Engineer: The target is an HTH cro/C1-type domain-containing protein.

Target sequence: MRISYNPLWKLLIDREMNKKELRELSGISTASIAKLGKGENITTDVLLRICTALNCQISDIMETVPDAESEEQSDNADTGGIE

Starting minibinder: SARYILSEFAKSIYFLVMNFGDLTDEKVAASKGIPDYRYVINTAKRDLRRLLREGVSVDVIIEEIKKFFRRKGKEDEIDKAVNAFYKILELVLQ

Predicted starting complex, target first:
């Protein structure tokens, strides 16, 4: 199991925000935003600053995913796909 | 609906251009190793496939992208946005 921040990117897309705007709103460092983009571990303090800035919960910006060797349930599964 | 998917696609193109700049073949290849970049490109590809299946024309898609960028005050990035669209289209049509 590993952490994915894909929910964060989805949320930013939906809100028409870019990473620079998130950094400015949350006050997190450029190093922290770079780590997020690379999928690296981040402190819970940084996560809380993001959630405060976006008025959301930690569960809205990250998820657990199977390791790369594991079968993904669906690469095309659309957790928010409404048609 | 095609209108919802158009909006989603335009948002994805906006995020892509504003975070990663002009989309080149080199950057597309590199994106496979960069989780956020990979996610956004894959999202844009999926949305574009849906638009094409709905029969939405290239001209309509491009006009929606331009309208979105004008609304965001990013008219100076429209050339990059149109380029990004064509790069995503190439990937979908492979």
């Amino acid at each position: 199991m590993r952490i994915s921040y894909n929910p964060l990117w989805k949320l930013l897309i939906d809100r028409e925000m870019n990473k620079k705007e998130l950094r400015e709103l949350s006050g997190i460092s450029t190093a922290s935003i770079a780590k997020l983009g690379k999928g690296e571990n981040i402190t819970t303090d940084v996560l809380l600053r993001i959630c405060t800035a976006l008025n959301c919960q930690i569960s809205d910006i990250m998820e657990t995913v199977p390791d790369a060797e594991s079968e993904e349930q669906s690469d095309n599964a659309d957790t928010g796909g409404i048609e | 609906s095609a209108r919802y998917i158009l909006s989603e696609f335009a948002k994805s193109i906006y995020f892509l251009v504003m975070n990663f700049g002009d989309l080149t073949d080199e950057k597309v290849a590199a994106s496979k190793g960069i989780p956020d970049y990979r996610y956004v490109i894959n999202t844009a590809k999926r949305d574009l496939r849906r638009l094409l299946r709905e029969g939405v024309s290239v001209d309509v898609i491009i006009e929606e992208i331009k309208k979105f960028f004008r609304r965001k005050g990013k008219e100076d990035e429209i050339d990059k946005a149109v380029n990004a669209f064509y790069k995503i289209l190439e990937l979908v049509l492979q």

Analyst: All structures and binding effects here are computed predictions, not measurements.

Engineer: In the model, does the binder mutation F15L tighten or loosen the complex?

Analyst: It loosens it greatly. F15, on binder helix 1, rests against target L12, I13, N18 and K19. With leucine there is no reliable pose, suggesting that this patch needs the larger, flat ring. The starting design remains the incumbent.

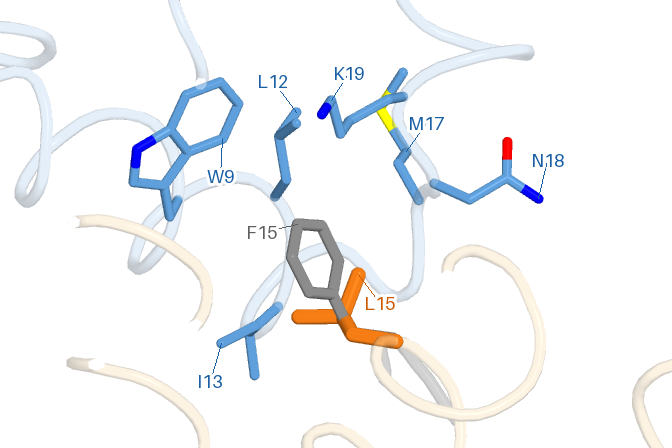
F15L overlaid on the earlier pose, with the old side chain gray, the new orange, and target residues including L12, I13, N18 and K19 blue. The close-ups each come from a single predicted structure, whose polar contacts are dashed; some don't hold up in repeat predictions, and the text doesn't count them.

Engineer: Do Y14E and F68K together weaken or strengthen the predicted grip?

Analyst: They weaken it sharply. On helix 4, K68 replaces packing against target E16 with a salt bridge, but binder E14 brings a negative charge near that same glutamate. The pose shifts, and binder E8 and R71 lose their salt bridges. Either mutation could be responsible.

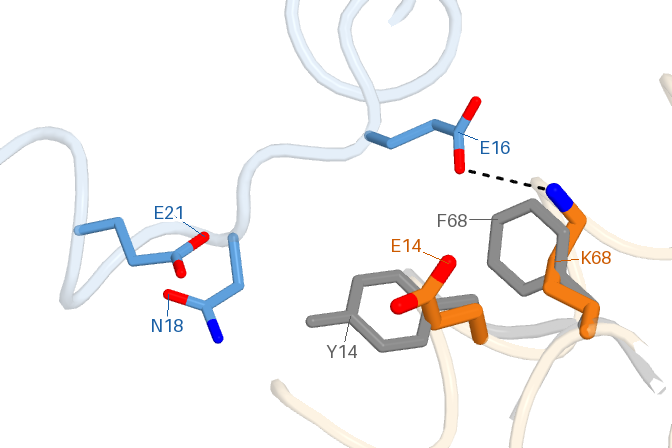
Y14E and F68K with target E16, N18 and E21.

Engineer: Say we introduce E8Q and R46K. Gain, loss or no real change in predicted binding?

Analyst: Gain, and this candidate becomes the incumbent. E8, on helix 1, pairs with target K10 but sits near the negative target D14. Neutral Q8 hydrogen-bonds to D14, plausibly relieving repulsion. Binder position 46 gives up only a marginal contact with target D78. Neither mutation is tested alone.

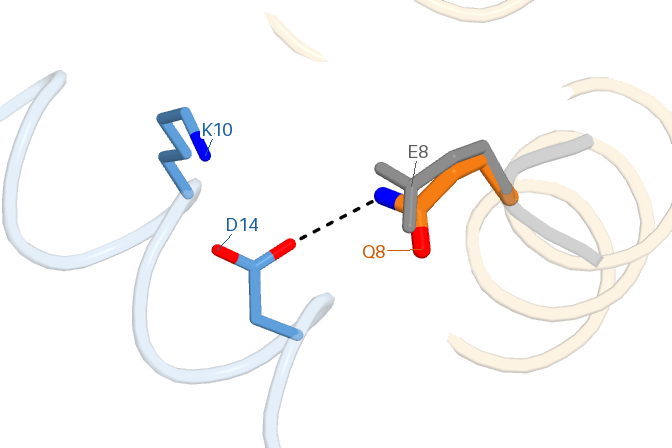
E8Q with target K10 and D14.

Engineer: Is modelled binding diminished in the Y39E variant?

Analyst: Yes, severely. Y39, on helix 3, lies against target N6, W9 and K10. Glutamate adds a hydrogen bond to N6 and a salt bridge to K10 but leaves W9, and binder Q8 loses its hydrogen bond. Polar contacts apparently cannot replace the ring's packing.

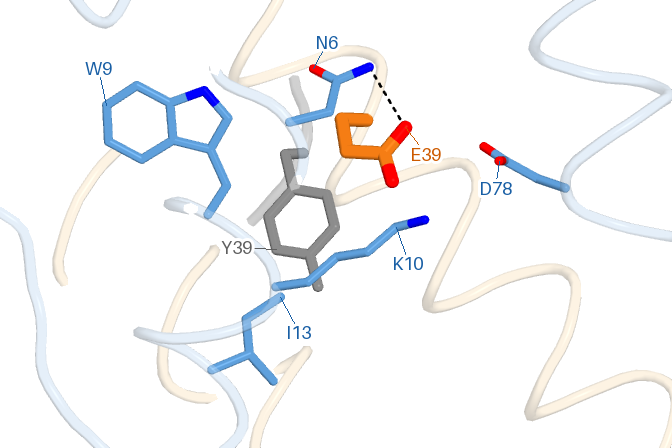
Y39E with target N6, W9 and K10.

Engineer: Do K11R and F15L tighten or loosen the computed complex?

Analyst: They loosen it drastically. In the incumbent, K11 leans on target I13 and E16, one helical turn from F15. This candidate finds no dependable placement. F15L already does that alone, so we learn little about arginine.

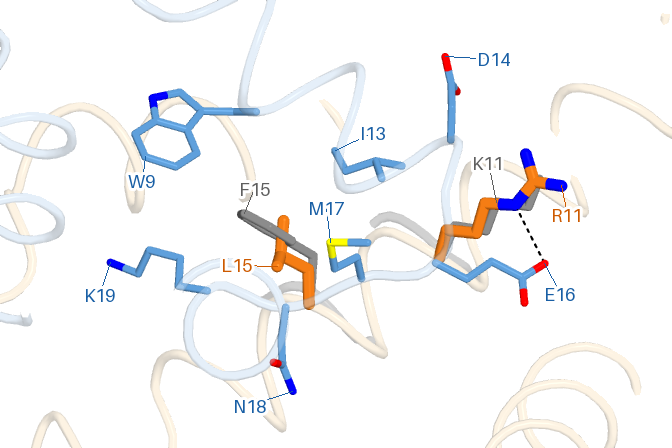
K11R and F15L with target W9, I13, E16 and K19.

Engineer: Is K72H expected to weaken or strengthen the grip?

Analyst: Weaken it. K72, on helix 4, forms a salt bridge with target E16 and hydrogen-bonds to its backbone. Histidine still touches and hydrogen-bonds to E16, but is shorter and mostly neutral, which may explain the drop. Binder R71 also loses its bridge to E16, while K11 gains one.

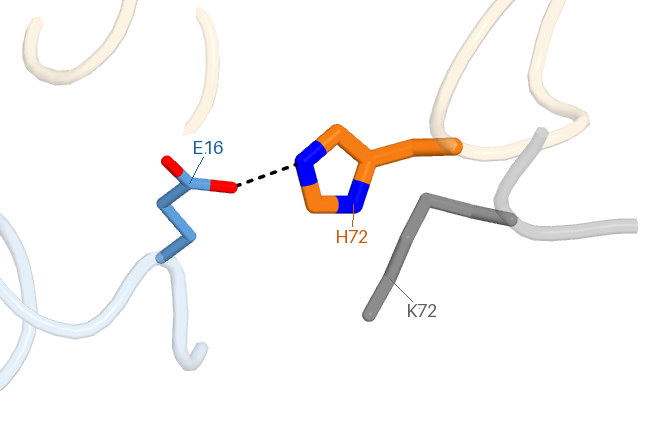
K72H with target E16.

Engineer: Suppose we make D36Y. Predicted gain, loss or no real change?

Analyst: A large loss. D36, on helix 3, nestles against target W9 and G37, pairs with target K19 and shares a backbone hydrogen bond with G37. Tyrosine yields no convincing pose, probably because it is bulky and uncharged.

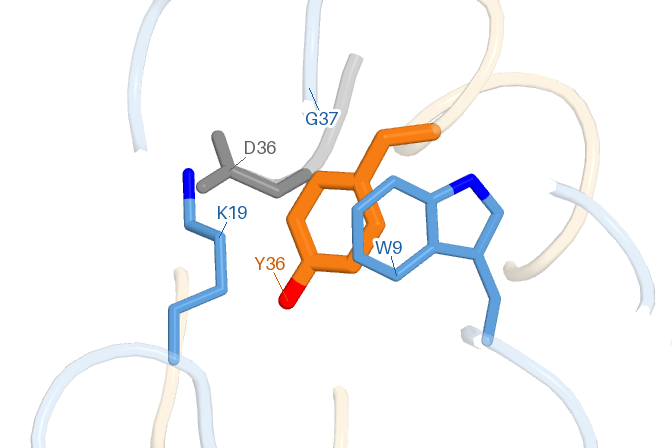
D36Y with target W9, K19 and G37.

Engineer: Is computed binding diminished with Y14K and D36S?

Analyst: Yes, greatly. S36 keeps the packing and backbone bond, but its salt bridge to target K19 becomes a hydrogen bond. Binder K14 now pairs with target E16, while R71 and K72 each lose an interaction there. The missing negative charge, competition for E16, or both could matter.

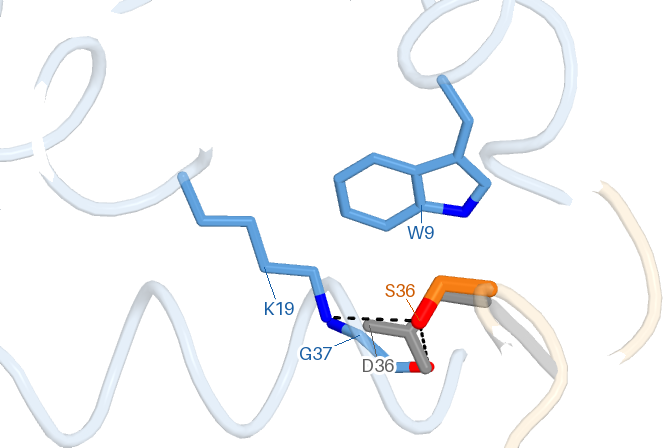
D36S with target W9, K19 and G37.

Engineer: Does F20Q tighten or loosen the modelled complex?

Analyst: It loosens it markedly, leaving no trustworthy pose. F20 only grazes target K19, so its contacts don't explain this. Perhaps the ring supports helix 1 within the binder's fold.

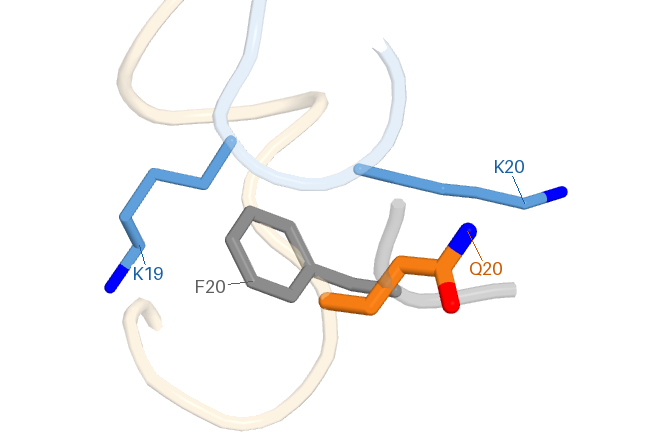
F20Q with target K19 and K20.

Engineer: Do S12Y and Y39Q weaken or strengthen the predicted hold?

Analyst: They weaken it severely, and the placement becomes uncertain. S12 only brushes target I13, but tyrosine might crowd that spot, while Q39 removes the ring beside target W9. Their effects can't be separated.

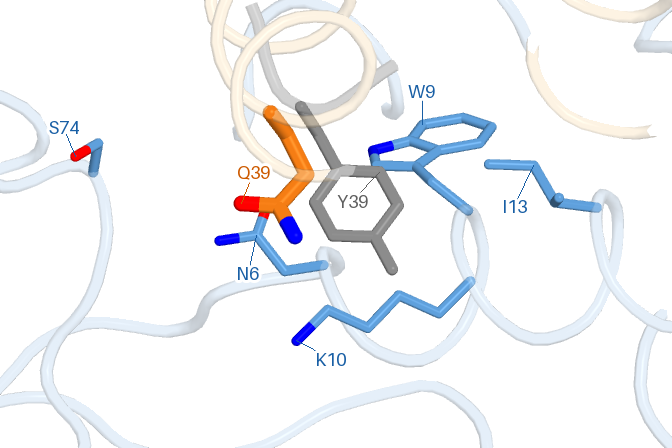
Y39Q with target N6, W9, K10 and I13.

Engineer: Say we put in Y39H. Gain, loss or no real change in the model?

Analyst: A heavy loss, with no reliable pose. Histidine is aromatic, but probably too small and polar to cover target N6, W9 and K10 as tyrosine does.

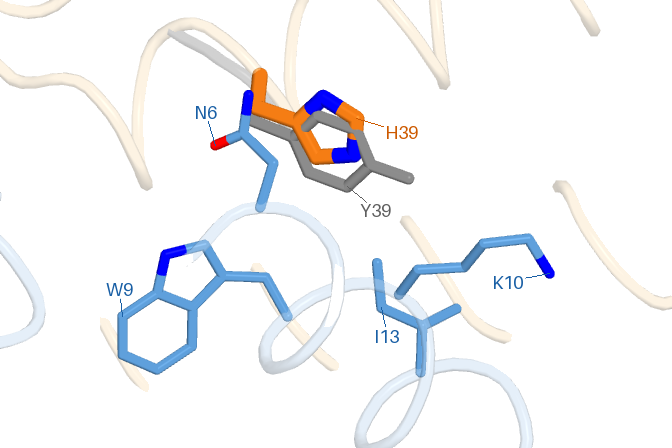
Y39H overlaid on the earlier pose, with target N6, W9 and K10.

Engineer: Is predicted binding diminished with R71Q and K72R?

Analyst: Yes, sharply. Both original residues form salt bridges with target E16. Q71 has no lasting contact, and R72 keeps its bridge but loses the hydrogen bond to E16's backbone. Both charge and geometry may contribute.

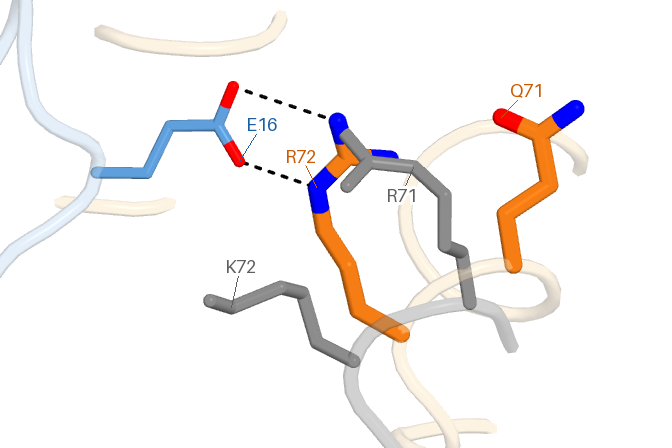
R71Q and K72R with target E16.

Engineer: In the model, does F68Y tighten or loosen the complex?

Analyst: It loosens it greatly. Tyrosine retains the packing against target E16 and adds a hydrogen bond, yet binder K11 leaves target I13 and binder R71 loses its salt bridge. Accommodating the hydroxyl may disturb these neighbours.

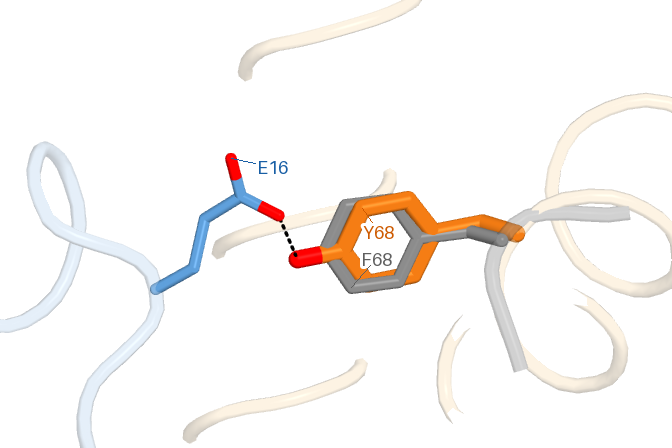
F68Y with target E16.

Engineer: Does Y39N weaken or strengthen the computed grip?

Analyst: It weakens it drastically, and no clear pose emerges. Short, polar asparagine presumably cannot span target N6, W9 and K10.

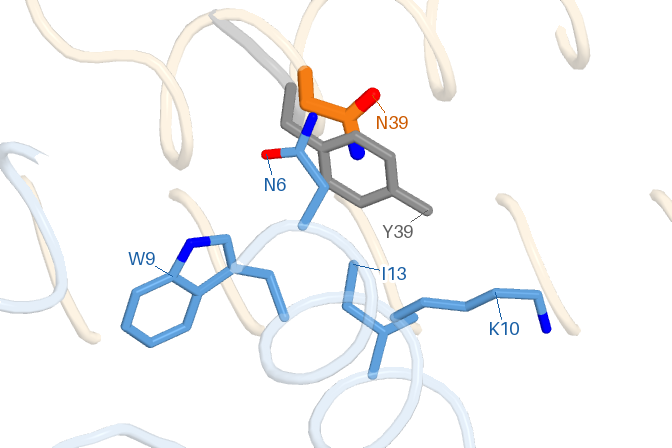
Y39N overlaid on the earlier pose, with target N6, W9 and K10.

Engineer: Suppose we combine K11S and P35D. Predicted gain, loss or no real change?

Analyst: No real change, so the incumbent stays. S11 leaves target E16 but keeps target I13 and hydrogen-bonds to its backbone. D35, on helix 3, still touches target K38 and adds a backbone bond to target G37. Elsewhere, binder Y14 gains contacts while N19 and K72 lose some, so the effects may cancel.

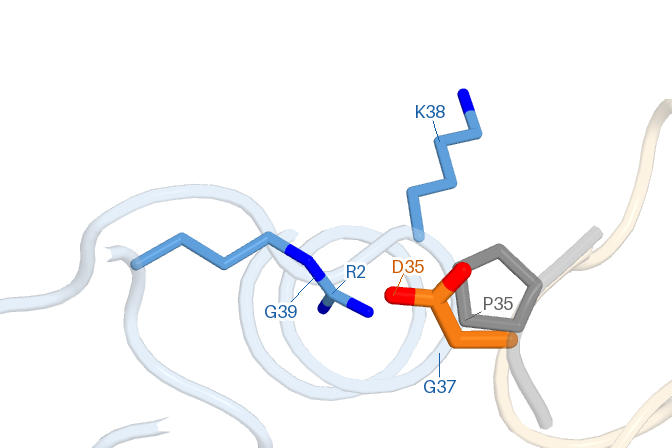
P35D with target R2, G37, K38 and G39.

Engineer: Is modelled binding diminished in the V58P variant?

Analyst: No, it is enhanced, giving a new incumbent. Neither residue at this helix 4 position steadily contacts the target, and binder K72 even loses its salt bridge. The contacts don't explain the gain; proline might favor a useful backbone shape.

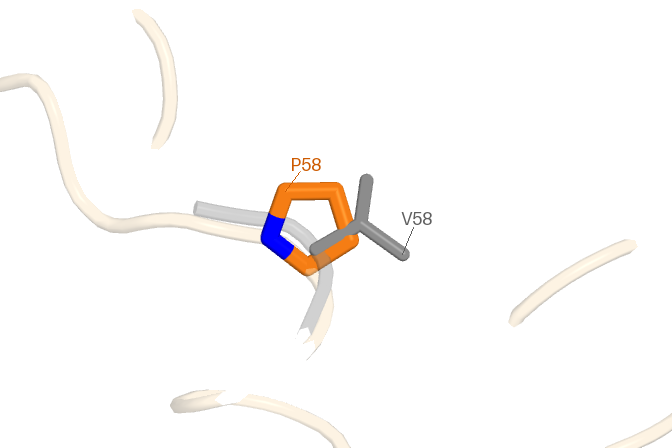
V58P, with no target residue close enough to draw.

Engineer: Do D36E and Y39F tighten or loosen the predicted complex?

Analyst: Neither appreciably, and they aren't kept. E36 preserves the bridge to target K19, and F39 still covers target N6, W9 and K10. The pose shifts, with binder K72 regaining its bridge and F15 leaving target K19. In this pairing, the tyrosine hydroxyl seems dispensable.

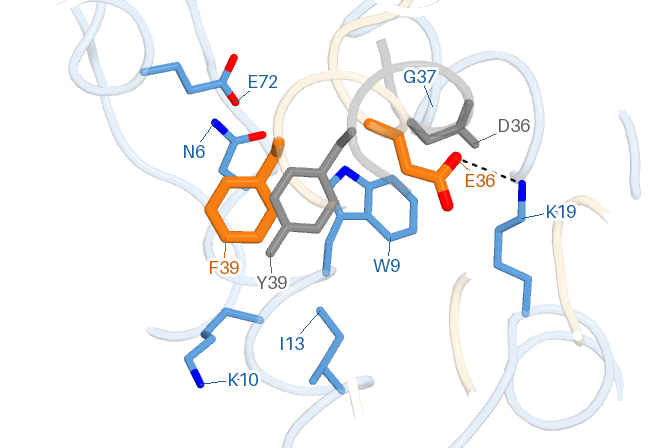
D36E and Y39F with target N6, W9, K10, K19 and G37.

Engineer: Are Y37L and R53Y expected to weaken or strengthen the grip?

Analyst: Strengthen it, and both are kept. Neither helix 3 position holds a stable target contact before or after, and binder F15 stops touching target N18. The contacts offer no explanation, though either mutation might help the binder's own structure.

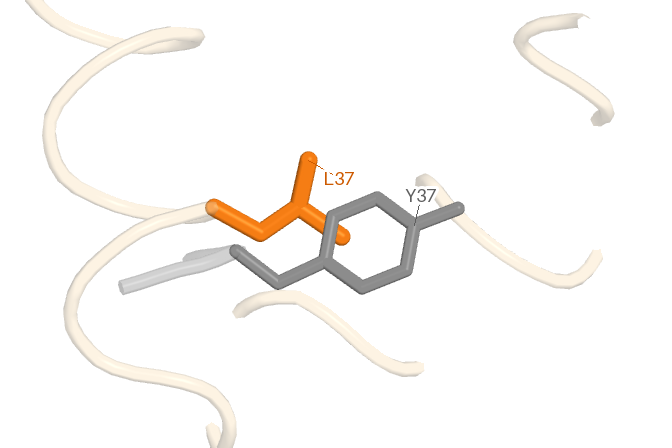
Y37L, with no target residue close enough to draw.

Engineer: Which candidate is best overall?

Analyst: The one carrying E8Q, Y37L, R46K, R53Y and V58P, whose predicted binding ranks far above the start's.

Its sequence: SARYILSQFAKSIYFLVMNFGDLTDEKVAASKGIPDLRYVINTAKKDLRRLLYEGVSPDVIIEEIKKFFRRKGKEDEIDKAVNAFYKILELVLQ

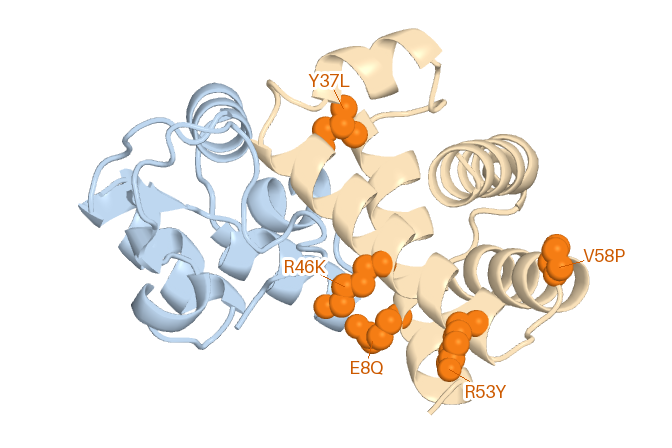
The final complex, with the target pale blue, the binder pale orange and side chains differing from the start as orange spheres.

Engineer: What does this target want from a binder?

Analyst: The predictions favor two large aromatic side chains: phenylalanine at binder position 15, against target W9, L12, I13 and K19, and tyrosine or possibly phenylalanine at 39, against target N6, W9 and K10. They favor an acidic residue at 36 facing target K19, and probably a neutral hydrogen-bond donor at 8 beside target D14. Around target E16, they prefer binder F68 and K72, with R71 best left alone. Binder F20 is worth keeping too, as are P58 and the L37 and Y53 pair away from the interface.

They disfavor smaller or more polar replacements for the rings at 15, 20 and 39, and a bulky neutral residue at 36. New hydrogen bonds and salt bridges deserve caution, since several candidates gain one, lose existing contacts and are predicted to bind much more weakly.